User: The target is excisionase from Bacillota.

Target sequence: MAKSIEDLSTKFLLTFEESSIYFGIGKNKLRNMANYSNTPPDWVVHNGNKTLIKRVLLEKYLLNAETI

Starting antibody Fv, numbered sequentially along each chain: VH: EVQLVQSGAEVKKPGSSVKVSCKASGYTFRAYSISWVRQAPGQGLEWMGEILPMIDTPYYAQKFQGRVTITADESTSTAYMELSSLRSEDTAVYYCARRPLTFGGDPTYWGQGTLVTVSS VL: NFMLTQPHSVSESPGKTVTISCTRSSGSILTSYIQWYQQRPGSAPTTVIYRSSIRPSGVPDRFSGSIDSSSNSASLTISGLKTEDEADYYCQSDDLDTDAVVFGGGTKLTVL

The predicted pose of the binder on its target:
């Protein structure tokens, strides 16, 4: 039950629920961000039936989107 | 600096609609959510909904679903909140607030508020 | 869906310390960050604490935020109270399952 930000900060791949906790983004917003364009973002991974989030890549994406 | 400047006060009749604008500057508009929060006289803060401009998808409080429409225009860095079928209990100050989307987040920045008075 | 419960009012003398509580009704308070807003009469709210314990630039260090997981609550602590601290204080969190923003009911701080 890794529900703290510190526990999640060492994982390379996060579920939507884990990413929601780590980044403080609502699950619905996060799913919409992952699915917004026809081409999946580079921070999204499909592993069989699972969709996972590359933590470091989403972190970089969000930092770039917030800065000049 | 982050600034949110709202449209001026409005006086409305019951059954009509109001649309409040929130012009943002000093940050990357598309990357931060804009929330709409109202406060009736002598009352607390009540969340109405929000929008993240980059995905152009609003999220509404259940209480306001069906009466509120929240939009964002990236070309003018302006968010809008429209509330329809106005009643006297909708008399309130309406705030827009820029909320951080995520990690490394900044504090919430608030607009100055827009008084909407609904009277017959 | 959860609620955030705050005391309706608190009061304390200048120079003293006050703590305003914010109790989450269901689910763990650790699952999302707590913000604290100060609202003086006739003014828009301003952020005094975000991410549960961080002060924005310009907020005096006598303001602090904390979490008590055993009582499922957050606290805003204001030490060295000044008359200018008299305001309404709101806690706020996010329901990450529904994307809803949740406010506490607010606490009126009186500095006597």
């Amino acid at each position: 039950m890794a529900k703290s930000i510190e526990d999640l900060s060492t994982k390379f791949l996060l579920t939507f629920e884990e990413s929601s906790i780590y980044f403080g983004i609502g699950k619905n917003k996060l799913r919409n961000m992952a699915n917004y364009s026809n081409t999946p973002p580079d921070w999204v991974v499909h592993n069989g039936n699972k969709t996972l989030i590359k933590r470091v890549l989403l972190e970089k994406y969000l930092l770039n989107a917030e800065t000049i | 600096e982050v600034q949110l400047v709202q449209s001026g006060a409005e006086v409305k009749k019951p059954g009509s609609s109001v649309k409040v604008s929130c012009k943002a500057s000093g940050y990357t508009f598309r990357a931060y959510s804009i929330s709409w929060v109202r406060q009736a006289p002598g009352q607390g803060l009540e969340w109405m909904g929000e929008i993240l401009p980059m995905i152009d998808t609003p999220y509404y409080a259940q209480k306001f679903q069906g009466r509120v429409t929240i939009t964002a225009d990236e070309s003018t860095s302006t968010a809008y909140m429209e509330l329809s079928s106005l009643r006297s209990e909708d008399t309130a100050v309406y705030y827009c607030a820029r909320r951080p989307l995520t990690f490394g987040g900044d504090p919430t920045y608030w607009g100055q508020g827009t008084l909407v008075t609904v009277s017959s | 869906n959860f609620m955030l419960t705050q005391p309706h009012s608190v009061s304390e003398s200048p120079g003293k310390t006050v703590t305003i509580s914010c109790t989450r009704s269901s689910g763990s308070i650790l699952t999302s960050y707590i913000q604290w807003y100060q609202q003086r009469p006739g003014s828009a709210p301003t952020t005094v604490i975000y991410r549960s314990s961080i002060r924005p630039s310009g907020v005096p260090d006598r303001f602090s935020g904390s979490i008590d997981s055993s009582s499922n609550s957050a606290s805003l602590t204001i030490s060295g109270l000044k008359t200018e601290d008299e305001a309404d204080y709101y806690c706020q969190s996010d329901d990450l399952d529904t994307d809803a923003v949740v406010f506490g009911g607010g606490t009126k701080l009186t500095v006597l």

Model: All structures and binding effects here are predictions from modelled interfaces, not measurements.

User: What does light D99->N do?

Model: It is expected to reduce affinity sharply. In CDR-L3, D99 forms a salt bridge with target K29 and hydrogen-bonds to target N28 and the backbone of both residues. The asparagine candidate cannot be placed reliably on the target. Since asparagine is similar in size but neutral, the charge probably matters.

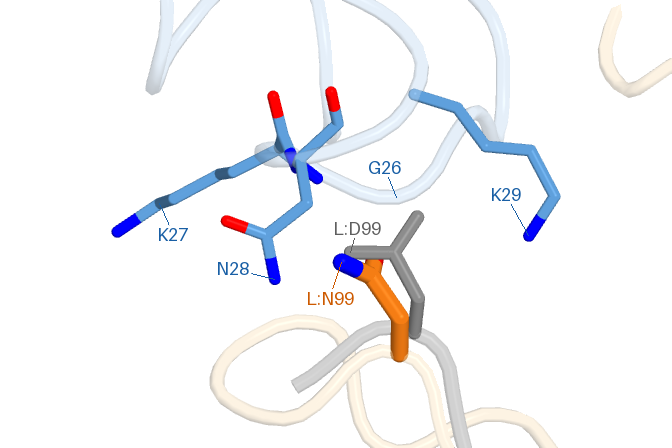
Light D99->N overlaid on the parent pose, with the old side chain gray, the new one orange and target G26 to K29 blue. Only one of the repeated predictions is pictured each time, with dashes for its possible hydrogen bonds; the text follows the consensus of the predictions, so the two can differ.

User: And light T98->N/D99->Q?

Model: This is a much poorer predicted binder, with no dependable pose. T98 only grazes target N28, so losing the aspartate is the likelier cause, though this pair cannot separate the two.

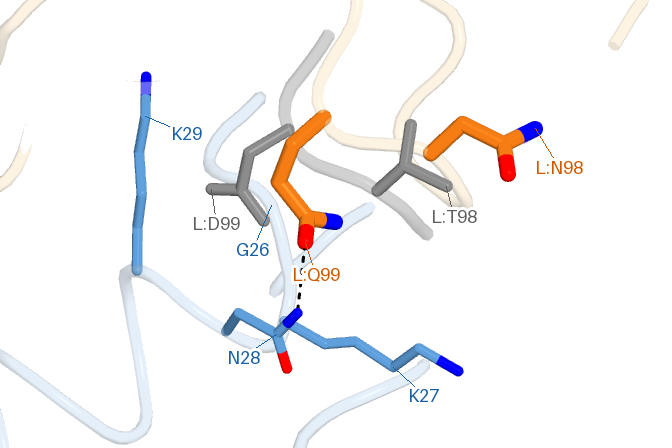
Light T98->N/D99->Q beside target G26 to K29.

User: What about heavy S33->L?

Model: It comes out far ahead in the prediction and becomes the parent sequence. Serine in CDR-H1 hardly reaches target K29, whereas leucine rests against it, plausibly suiting the hydrocarbon stem of the lysine. Light D99 also gains a hydrogen bond to the target K27 backbone, while heavy F103 leaves target E59.

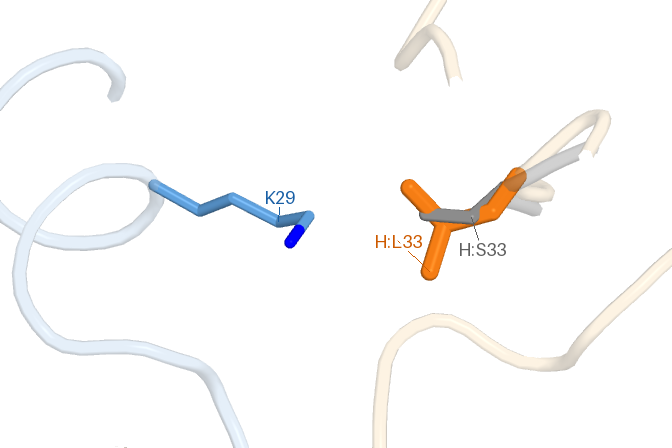
Heavy S33->L beside target K29.

User: How does light D99->Q fare alone?

Model: The candidate is expected to be a much weaker binder, and its placement is uncertain. Glutamine is longer than aspartate and cannot form the salt bridge to target K29. The penalty therefore needs no change at light T98.

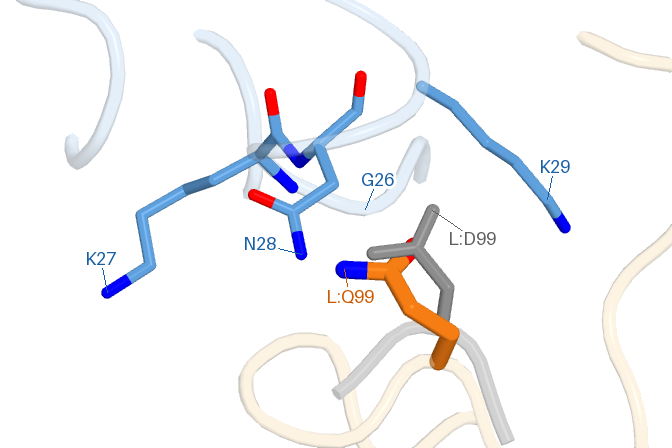
Light D99->Q near target G26 to K29.

User: And light D99->L?

Model: It falls far behind in the prediction, again without a reliable pose. A leucine side chain offers neither charge nor hydrogen bonds, so it probably leaves the polar groups of target K27 to K29 without a partner.

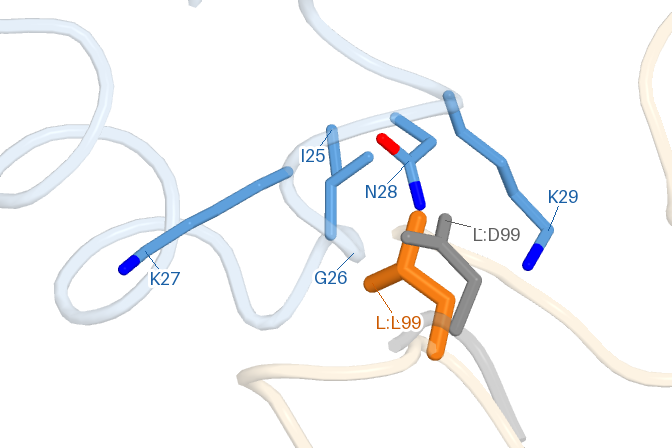
Light D99->L overlaid on the parent pose, with target I25 to K29.

User: What happens with heavy F103->N/light D99->Q?

Model: Predicted affinity drops steeply. In CDR-H3, N103 still touches target G24, but its backbone hydrogen bond moves there from target F23. Light Q99 lies against target G26 and N28 without the aspartate's hydrogen bonds or salt bridge. D99->Q is already costly alone, so the effect of F103->N is unclear.

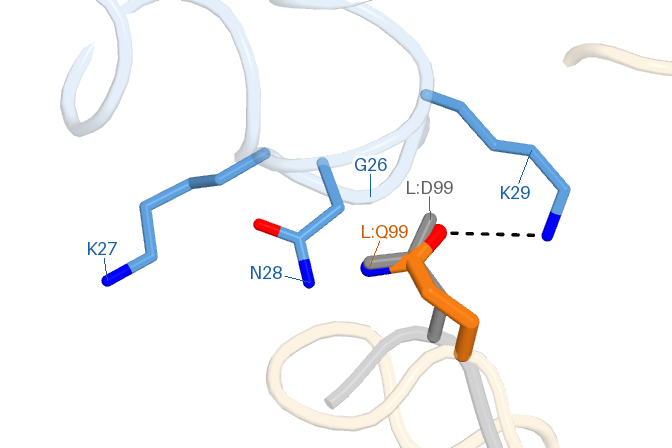
Light D99->Q from this pair, with target G26 to K29.

User: What about heavy I55->V?

Model: It is a poorer predicted binder. Isoleucine in CDR-H2 spans N32, M33 and Y36 on a target helix. Valine, one carbon smaller, loses N32, which suggests that reach matters here.

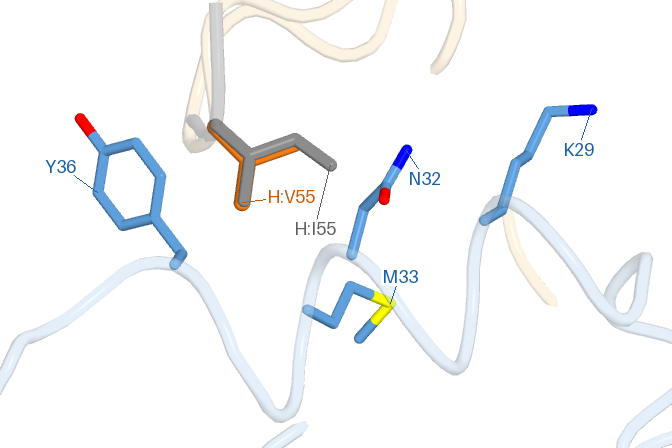
Heavy I55->V with target K29, N32, M33 and Y36.

User: And heavy Y59->L?

Model: Expected affinity is about the same, and the parent sequence stays. Leucine keeps this CDR-H2 position against target N28 and K29 but gives up tyrosine's hydrogen bond to target N32. New contacts may compensate: heavy T57 meets N32, and heavy M54 meets target Y61 and A65.

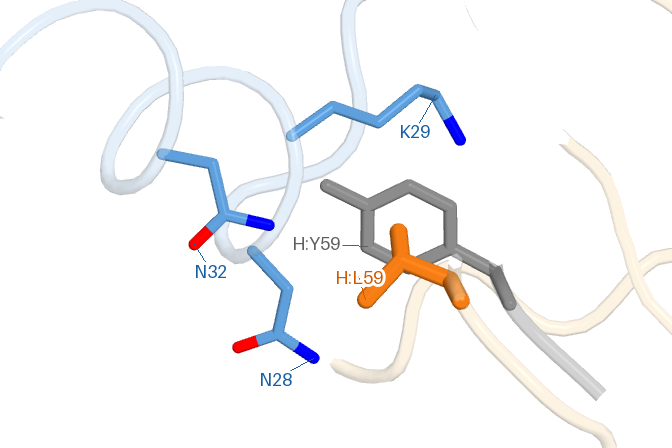
Heavy Y59->L with target N28, K29 and N32.

User: What does heavy L101->F do?

Model: It is expected to reduce affinity greatly. Leucine in CDR-H3 sits against the hydrophobic target residues I25 and M33, while phenylalanine yields no trustworthy pose. The rigid ring may be too bulky for this patch.

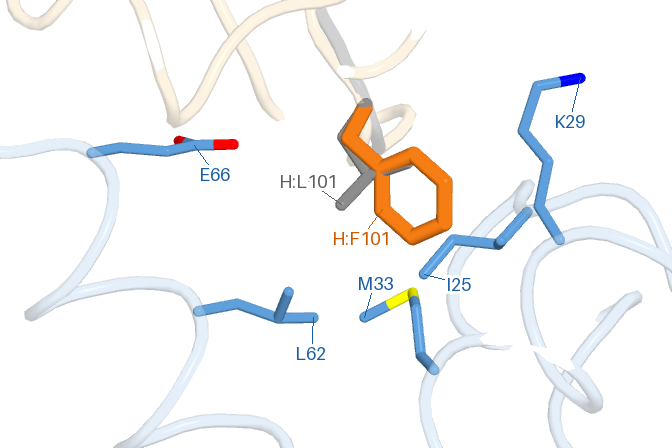
Heavy L101->F overlaid on the parent pose, with target I25, K29, M33, L62 and E66.

User: How about heavy Y32->H?

Model: It comes out level in the prediction and is not kept. Either ring in CDR-H1 leans on target E66, so histidine appears to do the same job.

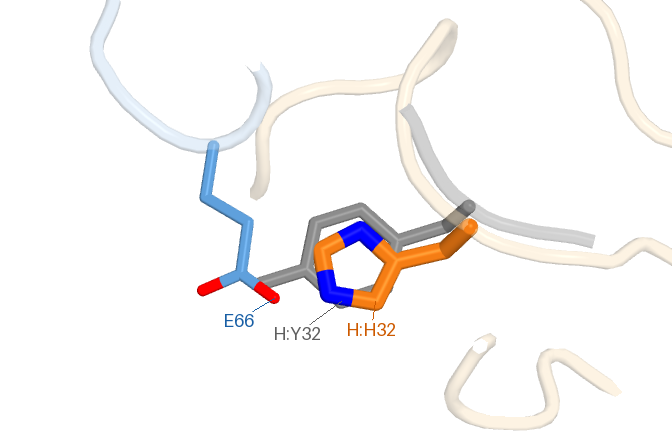
Heavy Y32->H beside target E66.

User: And heavy L33->W?

Model: This is expected to be a far weaker binder. Tryptophan still touches target K29, but heavy L52, I55 and Y59 lose their packing against target M33, N32 and N28, respectively. Despite some new contacts elsewhere, the large ring seems to unseat CDR-H2.

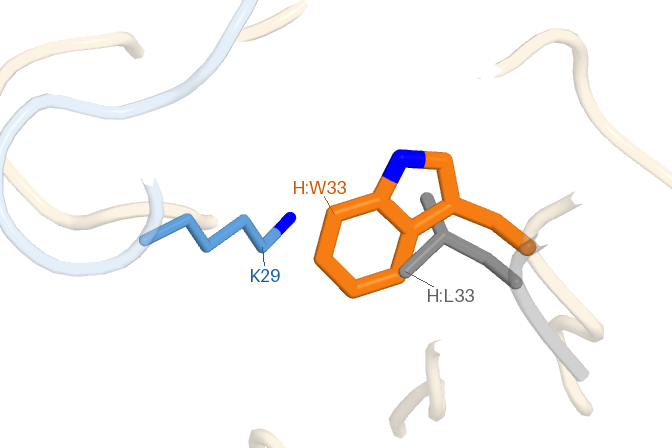
Heavy L33->W beside target K29.

User: What about heavy T102->Y/light Y33->V?

Model: The pair is expected to enhance affinity, and both mutations enter the parent sequence. Heavy Y102 keeps threonine's contacts with target I25 and L62 and extends to target E66, adding packing and a hydrogen bond. In CDR-L1, Y33 only brushes target I5, and valine makes no lasting contact. The new tyrosine is a plausible source of the gain, but neither mutation is tested alone.

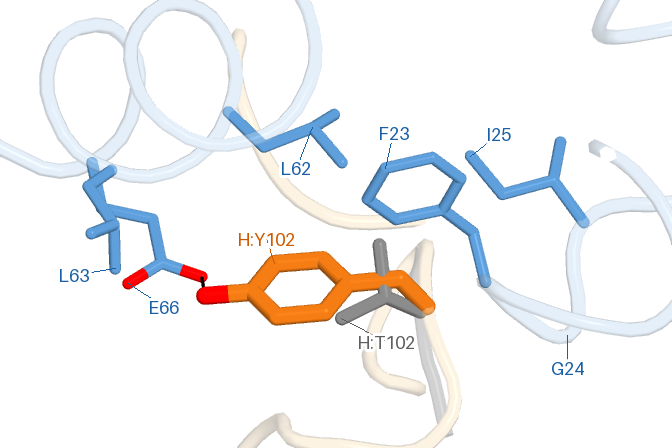
Heavy T102->Y with target F23 to I25, L62, L63 and E66.

User: How does heavy Y59->V fare?

Model: It comes out behind in the prediction. Valine scarcely reaches target K29 and loses both the packing against target N28 and the hydrogen bond to target N32. Because leucine is tolerated without that bond, the missing packing is the likelier cause.

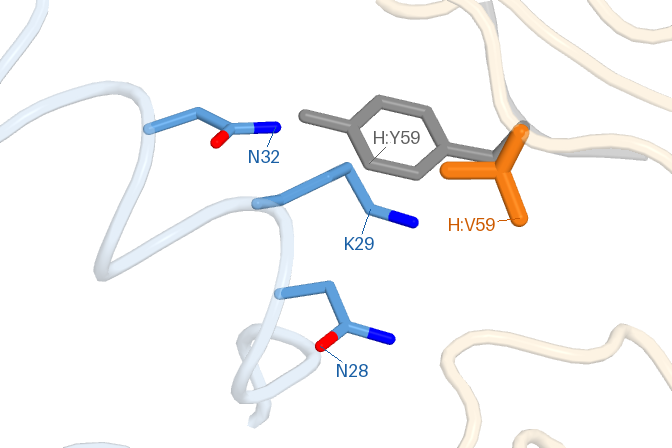
Heavy Y59->V with target N28, K29 and N32.

User: And heavy Y32->N?

Model: Predicted binding is essentially unchanged, so the parent sequence stands. Asparagine retains little of tyrosine's contact with target E66, and heavy Y102 also lets go of E66, while heavy M54 gains target Y61. The contacts do not clearly explain why those losses cost so little.

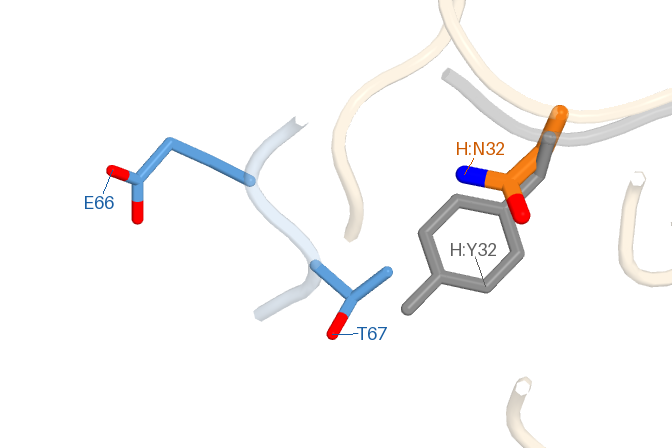
Heavy Y32->N near target E66 and T67.

User: What does heavy G105->Q do?

Model: It gives a better predicted binder and is carried forward. Glycine has no stable target contact, whereas glutamine reaches from CDR-H3 to lie against target E66 and hydrogen-bond to it, an amide being a natural donor for a carboxylate. Heavy Y32 and Y102 stop packing against E66, but heavy R30 gains a hydrogen bond to the target A65 backbone, and the light T98 backbone gains one to target N28.

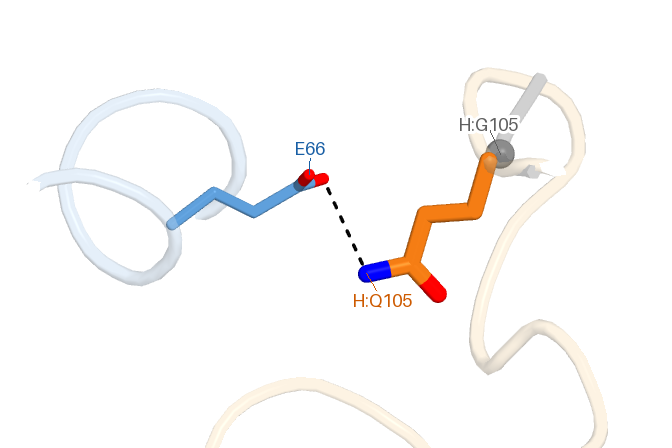
Heavy G105->Q beside target E66.

User: And heavy Q105->R?

Model: It is expected to reduce affinity. Arginine forms a salt bridge with target E66 and touches target L63. However, heavy Y102 trades target I25 and E66 for E59, and heavy R30 loses its bond to target A65. The longer side chain may disturb its neighbors more than the charge pairing repays.

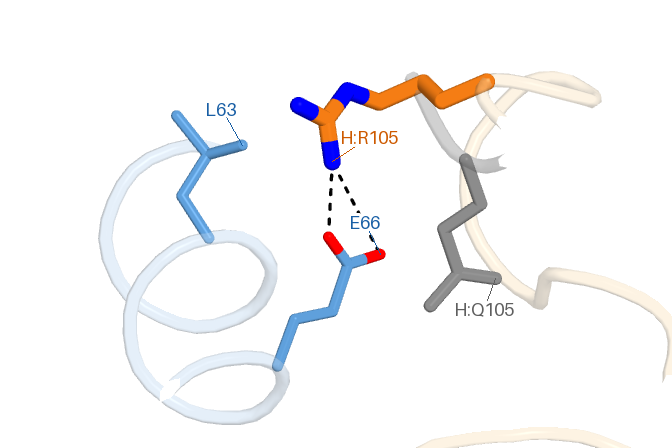
Heavy Q105->R with target L63 and E66.

User: What about heavy L101->F/Y102->F?

Model: This candidate comes out far behind in the prediction. F101 adds target K29 and L62 to leucine's contacts, but heavy L52 and I55 lose target M33 and N32, respectively, consistent with crowding. F102 lacks the hydroxyl that bonds to target E66 and exchanges target F23 for L63. L101->F is very costly alone, so the share due to Y102->F is unknown.

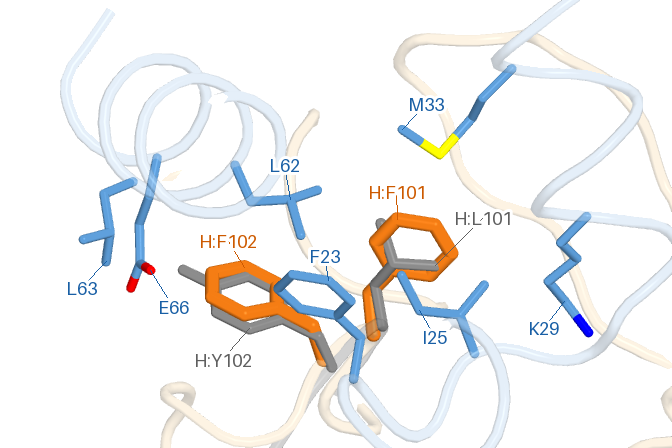
Heavy L101->F/Y102->F with target F23, I25, K29, M33, L62, L63 and E66.

User: Which candidate ranks highest overall?

Model: The one carrying heavy S33->L/T102->Y/G105->Q and light Y33->V, which is expected to be a much stronger binder than the start and has a confidently modelled interface.

Its sequence: VH: EVQLVQSGAEVKKPGSSVKVSCKASGYTFRAYLISWVRQAPGQGLEWMGEILPMIDTPYYAQKFQGRVTITADESTSTAYMELSSLRSEDTAVYYCARRPLYFGQDPTYWGQGTLVTVSS VL: NFMLTQPHSVSESPGKTVTISCTRSSGSILTSVIQWYQQRPGSAPTTVIYRSSIRPSGVPDRFSGSIDSSSNSASLTISGLKTEDEADYYCQSDDLDTDAVVFGGGTKLTVL

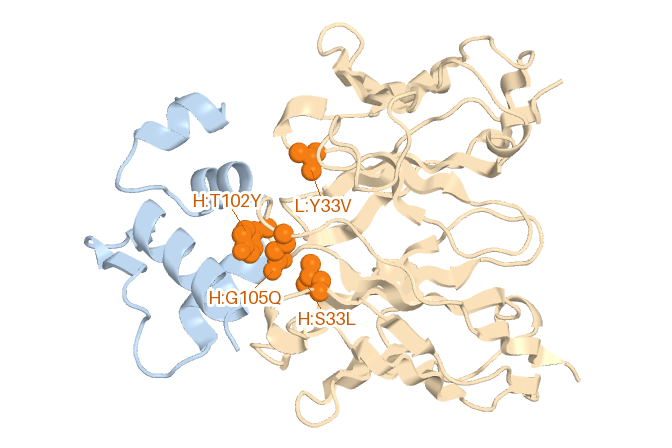
The whole final complex, with the target pale blue, the binder pale orange and side chains that differ from the start as orange spheres.

User: What does this target want from a binder?

Model: Around target G26 to K29, the predictions favor acidic partners: above all aspartate at light 99, alongside light D97 for target K27 and heavy E50 for target K29. They also favor medium-sized hydrophobic side chains, with heavy L33 against target K29, heavy L101 against target I25 and M33, and heavy I55 along the helix bearing M33. Heavy 59 accepts tyrosine or leucine. Near target E66, they favor glutamine at heavy 105 and probably tyrosine at heavy 102, while heavy 32 is tolerant.

They disfavor replacing light D99 with an amide or leucine, adding bulky rings at heavy 33 or 101, shortening heavy 55 or 59 to valine, and placing arginine at heavy 105.